Mutating a minibinder against Regulator of nucleoside diphosphate kinase

The starting design is an 89-residue helical minibinder that rests mainly on its fourth helix, against Regulator of nucleoside diphosphate kinase from Chitinophagaceae. All structures and outcomes here are computed, not measured.

Target sequence, possibly one domain of the protein: MKELILLKEDVQLLSSYIKGSGHLNLFDQKNADKLKEELNKGTVLNKEEFPTDVIRLNSTVTIQDNRTGKVIELMLVLPEKAAINDGKVSILAPIGTALLGYRKGQLVTWKMPAGEKLYKVMDVVNEGFA

Starting design: PSEIIKFVEIVRESPNYEVAFEKLIEELSKLTIEEVQKLFKALQEYLDELYEEKEEGDEEAEELIEIAYFLLEIIFFYLVENFLSKDNQ

In silico complex, binder last:
């Protein structure tokens, strides 16, 4: 059993964004459907209750590939702000959907047809949280 | 276009997704990161074209659509693992 922690404002924003998703390319649309399912599973908290080490929209996240030891840093953003050259990855991308709601110290699984890839959340940076 | 065909054939000729994955990673490693990013974009456009062909009754389009989704996910995985790595020193 996995306990996801979601910020109320993010759930509202992402749910509305997905409803308006007719402008997404087919790859992003497929991933948006998966995100929709995940948004329904978490514990929704307001800003005052939201832990500073939980991954949310606009988090900067450091993860480690559990098999290879590679350390990866990315920022989760809305699709229109995605820029992989700047380390900004769409929250609708498979890794973004897999990471949302997890916190430092947890293992996250990216399920692919070729097999599962495991990542450990090493750090989470959320601006505007003390 | 001709690079997309190459990657599609790797998937078609592989006995399973694990073998395809390993071959795809090897081939991607021969490209610059900019070339991989261009391939990713081209595959997204290819996917749109395949859906149009499917609507026109092209029987091969269904198989190619499945392959295109697989390729897009593998290429994105490659970009995450090799472009966003902090241990590039």
């Amino acid at each position: 059993m996995k306990e996801l922690i979601l910020l109320k404002e993010d759930v509202q924003l992402l749910s509305s964004y997905i409803k308006g998703s007719g402008h997404l390319n087919l790859f992003d649309q497929k991933n948006a459907d998966k995100l929709k399912e995940e948004l329904n599973k978490g514990t929704v908290l307001n800003k005052e209750e939201f832990p500073t080490d939980v991954i949310r929209l606009n988090s900067t996240v450091t993860i480690q590939d559990n098999r290879t030891g590679k350390v990866i840093e990315l920022m989760l953003v809305l699709p229109e702000k995605a820029a992989i050259n700047d380390g900004k990855v769409s929250i609708l991308a498979p890794i973004g959907t897999a990471l949302l709601g997890y916190r430092k110290g947890q293992l996250v699984t990216w399920k692919m047809p070729a097999g599962e890839k495991l990542y450990k959340v090493m750090d989470v940076v959320n601006e505007g949280f003390a | 276009p001709s690079e997309i065909i190459k990657f599609v054939e790797i998937v078609r000729e592989s006995p399973n997704y694990e073998v395809a994955f390993e071959k795809l990673i090897e081939e991607l490693s021969k490209l610059t990161i900019e070339e991989v990013q261009k391939l990713f974009k081209a595959l997204q456009e290819y996917l749109d074209e395949l859906y149009e062909e499917k609507e026109e009754g092209d029987e091969e389009a269904e198989e190619l659509i499945e392959i295109a989704y697989f390729l897009l996910e593998i290429i994105f995985f490659y970009l995450v693992e090799n472009f966003l790595s902090k241990d590039n020193q």

Binder helix 4 runs across the target's Trp110 and Met112 toward its Ile72, Leu74 and Ile84. Helix 3 covers the target's Leu26 and Phe27, while helix 2 reaches the target loop holding Pro113 and Ala114. Mutations always refer to the binder, and each trial starts from, and is compared with, the best design so far.

1. Q: What does I33V/K38A/F76S do to the starting design?

A: It is predicted to bind better, and all three mutations carry forward. In helix 4, Phe76 lay against the target's Val89, Ala93, Pro94, Ile95 and Trp110; serine keeps only Pro94 and Trp110. In helix 3, Val33 grazes target Ile84 and position 38 stays uninvolved, while Gln44 and Asp48 now reach target Asn25. The smaller side chain at 76 may let the helices settle closer, though no mutation is tested alone.

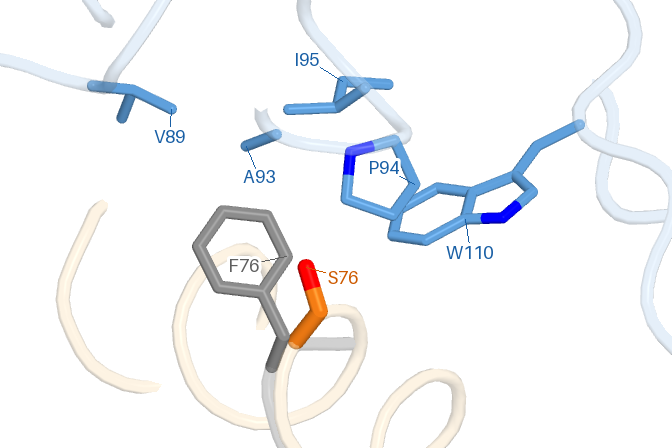
F76S by target Val89, Ala93, Pro94, Ile95 and Trp110, with the old side chain gray, the new one orange and target residues blue. Throughout, dashed lines are the polar contacts of just the one model drawn; only those that persist from model to model count as bonds in the text.

2. Q: How does E73V/I74Y/S76M, all in helix 4, fare?

A: It ranks far lower. Valine cannot make binder Glu73's hydrogen bond to target Trp110, and Met76 only brushes target Val89 and Ala93 where serine met Pro94 and Trp110. Tyr74 extends from target Met112 to Pro113 and bonds to the Ala114 backbone, apparently too little compensation.

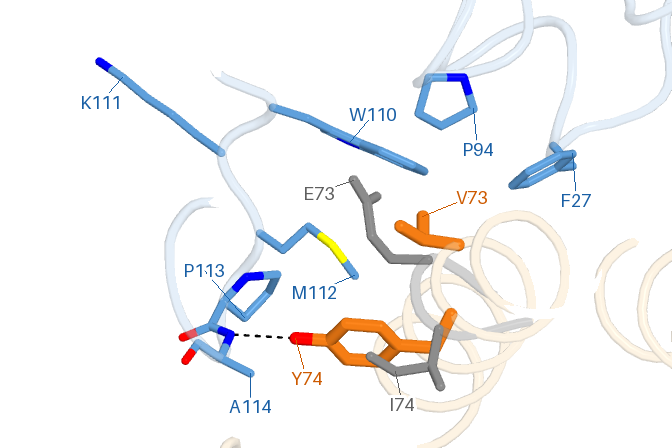
E73V and I74Y near target Trp110, Met112, Pro113 and Ala114.

3. Q: What comes of the aromatic substitutions Q44Y/I74F/F83W?

A: The variant scores far below the best design so far. Tyr44 adds target Phe27 to its Asn25 contact, and Trp83 gains hydrogen bonds to target Ile84 and Asn85. However, Phe74 loosens on target Met112, and binder Asp48 loses target Asn25 and its bond to the Leu26 backbone. The rings may disturb neighbouring contacts worth more than those they add.

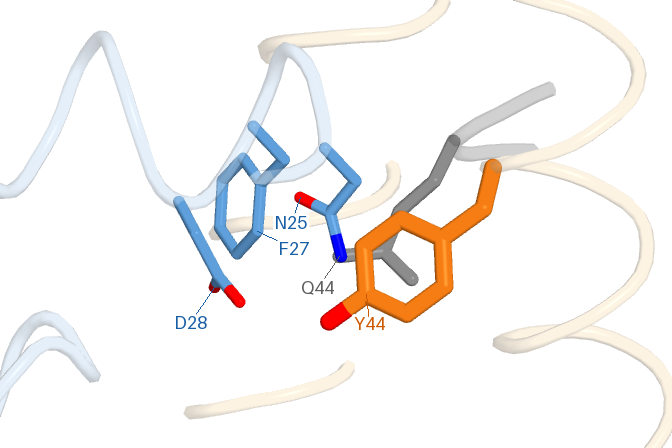
Q44Y beside target Asn25, Phe27 and Asp28.

4. Q: How does helix 4 take Y69R/F70I/N82L?

A: Predicted binding is much worse. Tyr69 rested on target Phe27 and Lys30, whereas arginine hardly reaches Lys30, perhaps because both are positive. Ile70 still meets target Pro113, and position 82 remains marginal. Binder Glu81 also loses its salt bridge to target Lys70, and binder Leu84 its backbone bond to target Glu73.

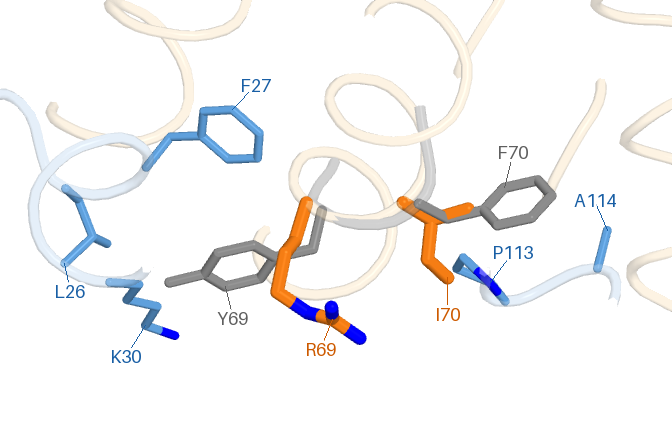
Y69R and F70I near target Phe27, Lys30 and Pro113.

5. Q: What is the effect of Y17S/Q44N/E73K?

A: It is predicted to diminish binding. Lys73 turns to target Phe27, giving up the glutamate's packing on Pro94, Trp110 and Met112 and its Trp110 hydrogen bond. In helix 2, Ser17 trades ring packing for a bond to the target Pro113 backbone, while Asn44 bonds to target Asn25. These small polar contacts seem not to replace the lost ones.

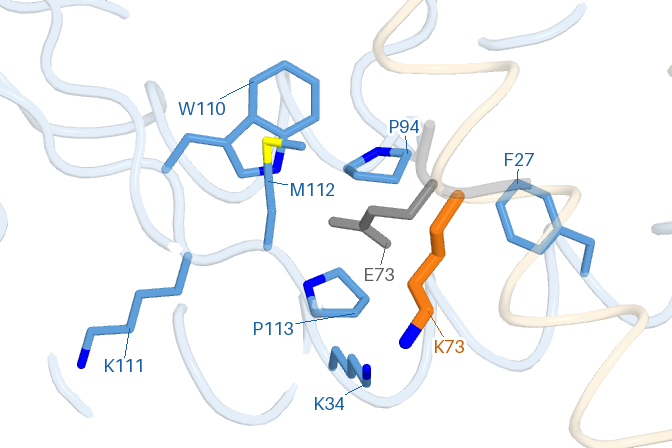
E73K among target Phe27, Pro94, Trp110 and Met112.

6. Q: Where does Q44G/F77L/K86P rank?

A: It ranks lower. Glycine removes the side chain that met target Asn25 and tends to weaken a helix. Leu77, in helix 4, reaches the same target Trp110, Met112 and Lys117 as phenylalanine, but without a flat ring. In the binder's tail, Pro86 still touches target Val71 but lacks the backbone NH to hydrogen-bond with it.

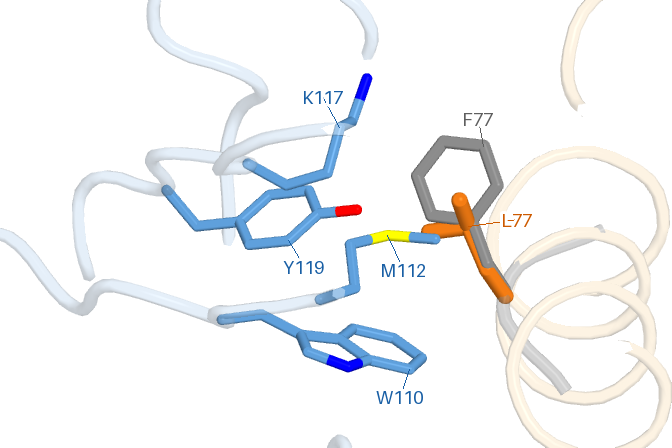
F77L against target Trp110, Met112, Lys117 and Tyr119.

7. Q: What about E34D/F77W/K86P?

A: This is predicted to boost binding, and it becomes the best design so far. Trp77 keeps the packing on target Trp110, Met112 and Lys117 and adds a hydrogen bond to Tyr119, which phenylalanine's ring cannot form. Asp34, in helix 3, just grazes target Asn85, and Pro86 again forfeits the bond to target Val71. Since proline appears in both this trial and the previous one, tryptophan is the likelier source of the gain, though it is not isolated.

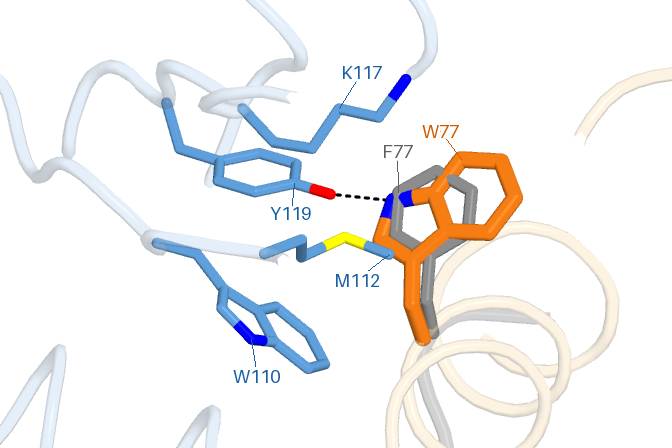
F77W against target Trp110, Met112, Lys117 and Tyr119.

8. Q: How does F40Y/Y69P/N82V compare?

A: It scores below the best design so far. Tyr40, in helix 3, keeps the contact with target Phe27. Pro69 only skims target Phe27 and Lys30, which tyrosine covered, and may strain helix 4. Val82 cannot make the hydrogen bond that Asn82 now forms with target Lys70, and binder Leu84's backbone bond to target Glu73 disappears too.

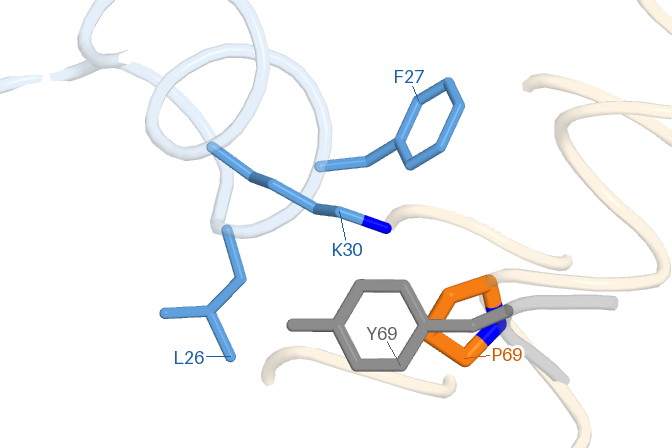
Y69P near target Leu26, Phe27 and Lys30.

9. Q: What follows from Q37M/S76N/L84F?

A: The design is predicted to bind far worse. Met37 stays on target Ile84 and Asn76 on target Pro94. At the end of helix 4, Phe84 keeps most of leucine's contacts but misses target Ile72. Binder Glu73 loses target Pro94 and its Trp110 bond, and binder Leu79 leaves target Ile84, suggesting that extra bulk shifts the helix.

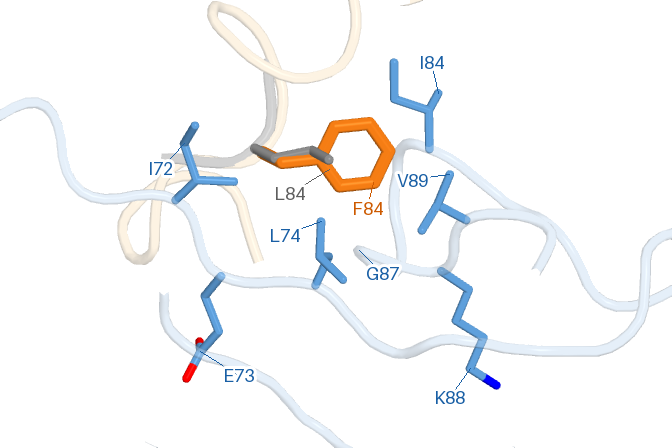
L84F among target Ile72, Leu74, Ile84, Gly87 and Val89.

10. Q: How does the hydrophobic reshuffle F70L/L72V/V80F do?

A: It ranks far lower. Binder Leu70 and Val72 retain target Pro113 and Phe27 respectively. Val80 sat against target Ile72, Ile95 and Trp110, and phenylalanine reaches further, to Ile63, Leu74 and Tyr119. Yet binder Glu73 again loses target Pro94 and its Trp110 bond, so the ring may fill this hydrophobic site at the cost of the neighbouring fit.

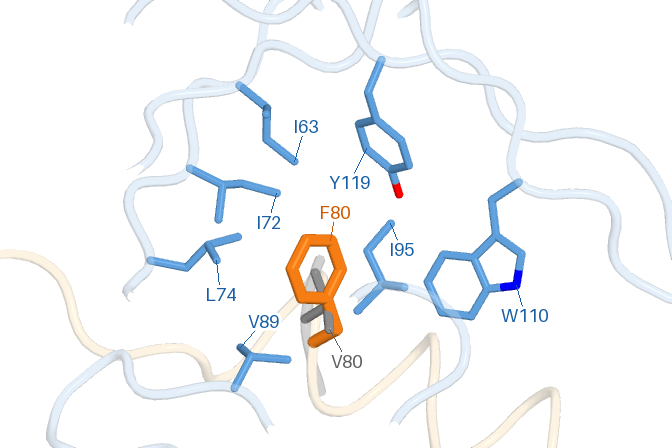
V80F among target Ile63, Ile72, Leu74, Ile95, Trp110 and Tyr119.

11. Q: What happens with E73I/V80M/E81R in helix 4?

A: It scores far below the best design so far. The prediction finds no reliable placement for the binder, so there are no new contacts to explain the result. The mutations remove binder Glu73's bond to target Trp110, lengthen the side chain at 80, and replace Glu81, which bonded to target Tyr119. Arginine might seem suited to the nearby target Asp65, but no benefit shows in this combination.

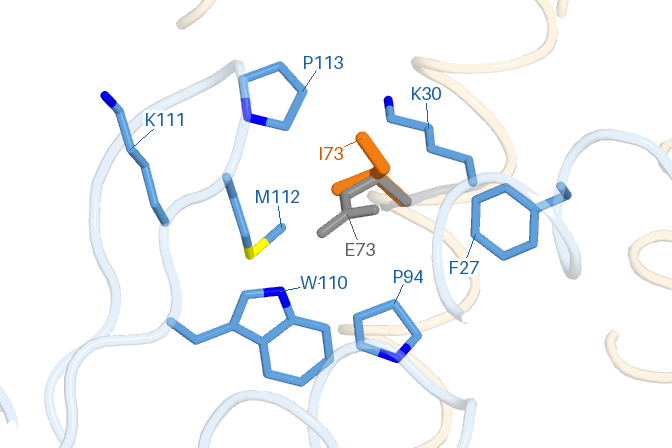
E73I, with the variant laid onto the earlier design's pose, near target Pro94, Trp110 and Pro113.

12. Q: What does L47F/F83L/L84I bring?

A: Predicted binding is worse. Phe47, in helix 3, adds target Lys30 to Leu26 and Phe27, but Leu83 hardly reaches target Ile84. Isoleucine at binder position 84 keeps target Ile72 and Ile84 while losing Leu74, Gly87, Val89 and the backbone bond to Glu73. Branching closer to the backbone probably suits this pocket less well than leucine's shape.

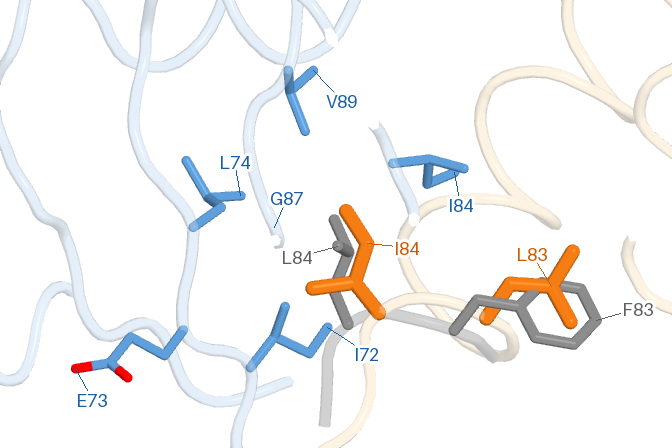
L84I and F83L near target Ile72, Glu73, Leu74, Ile84 and Val89.

13. Q: How is D48N/Y69T/E81I ranked?

A: It ranks far lower. Asn48 preserves the bond to the target Leu26 backbone, but Thr69 is too short to cover target Phe27 and Lys30. Ile81 removes the like-charge pairing with target Asp65, along with the hydrogen bond to Tyr119. Binder Glu73 swings from target Trp110 into a salt bridge with Lys30, perhaps drawn into the space tyrosine vacates.

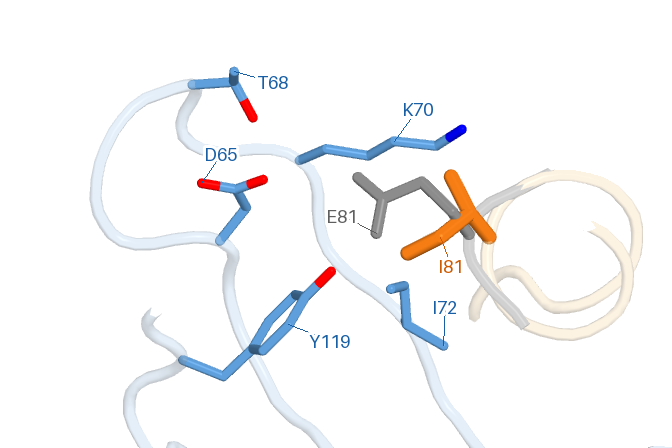
E81I near target Asp65, Lys70, Ile72 and Tyr119.

14. Q: What does Q37H/Q44K/D48F do along helix 3?

A: It is predicted to diminish binding. Lys44 keeps target Asn25 and gains a salt bridge to Asp28. But His37 leaves target Ile84, and Phe48 gives up aspartate's Asn25 contact and its bond to the Leu26 backbone. Binder Leu79 and Phe83 also come off target Ile84, losses that apparently outweigh the new charge pair.

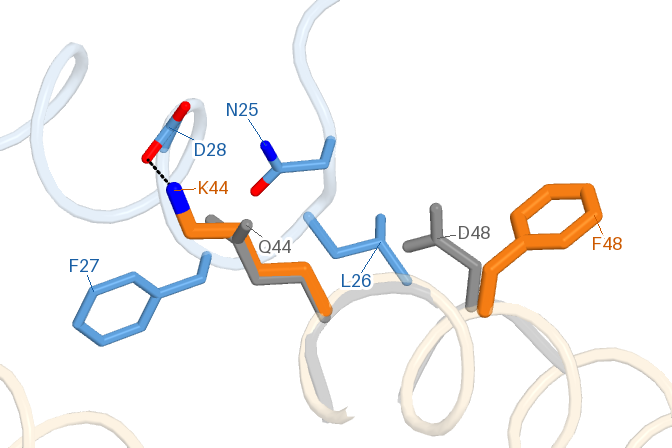
Q44K and D48F beside target Asn25, Leu26, Phe27 and Asp28.

15. Q: How does F40M/Q44M/P86I turn out?

A: The variant is predicted to bind worse. Met40 stays on target Phe27, Met44 adds Phe27 to Asn25, and Ile86 restores the backbone bond to target Val71. Binder Leu84 does slip from target Ile72 and Val89, but the contacts offer no clear explanation.

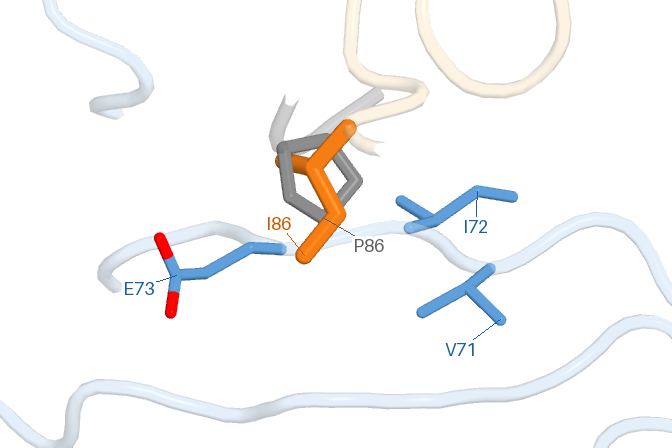
P86I alongside target Val71, Ile72 and Glu73.

16. Q: What is the result of F21W/Y51R/S76Q?

A: It scores far below the best design so far. Trp21, in helix 2, extends from target Ala114 to Met112 and Lys117, and Arg51 stays on target Leu26. Gln76 makes only glancing contacts where serine sat on target Pro94, while binder Glu73 loses target Pro94 and Pro113 and binder Val80 loses target Ile95. A longer side chain at 76 may again unseat helix 4.

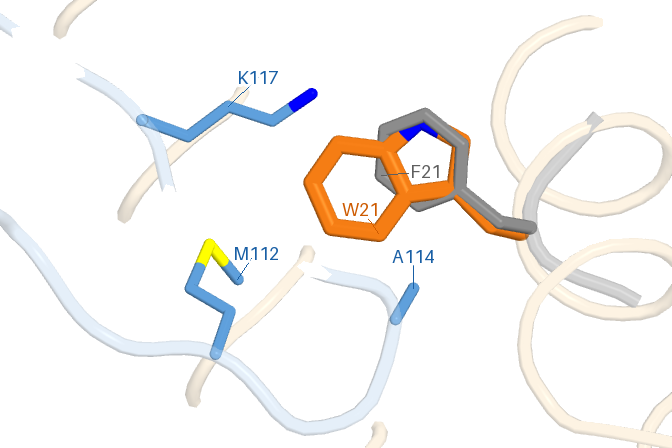
F21W near target Met112, Ala114 and Lys117.

The best design overall comes from trial 7. It carries I33V/E34D/K38A/F76S/F77W/K86P and ranks higher than the start, with a confidently predicted interface.

Final design: PSEIIKFVEIVRESPNYEVAFEKLIEELSKLTVDEVQALFKALQEYLDELYEEKEEGDEEAEELIEIAYFLLEIISWYLVENFLSPDNQ

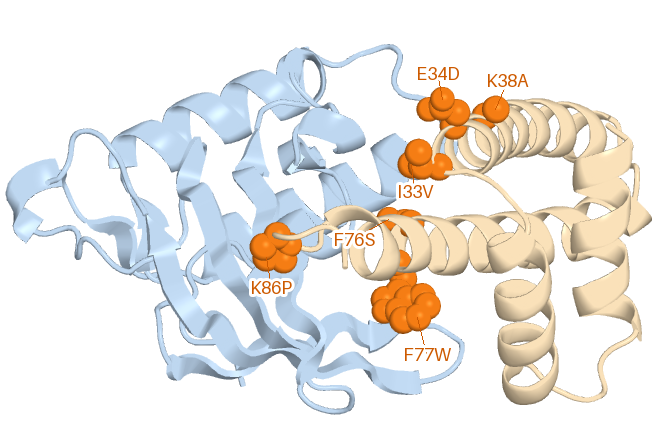
The final complex, with the target pale blue, the binder pale orange and side chains that differ from the start as orange spheres.

What does this target want from a binder? Mutations always come in threes, so single-position preferences are inferences. The predictions favor a closely seated helix 4, with Glu73 bonding to target Trp110, a small serine at 76 over target Pro94, and Trp77 covering target Trp110, Met112 and Lys117 while bonding to Tyr119. Further along, they favor compact Val80 against target Ile72 and Ile95, Glu81 bonding to target Tyr119 despite nearby Asp65, and Leu84 in the pocket by target Leu74 and Val89.

Around target Asn25, Leu26 and Phe27, they favor the binder's aromatic Phe40 and Tyr69 together with polar Gln44 and Asp48. They disfavor larger residues at 76 or 80, reshaping Leu84, and replacing the binder's Glu73 or Tyr69. Extra contacts at the edges are not predicted to pay when they come with a loosened core.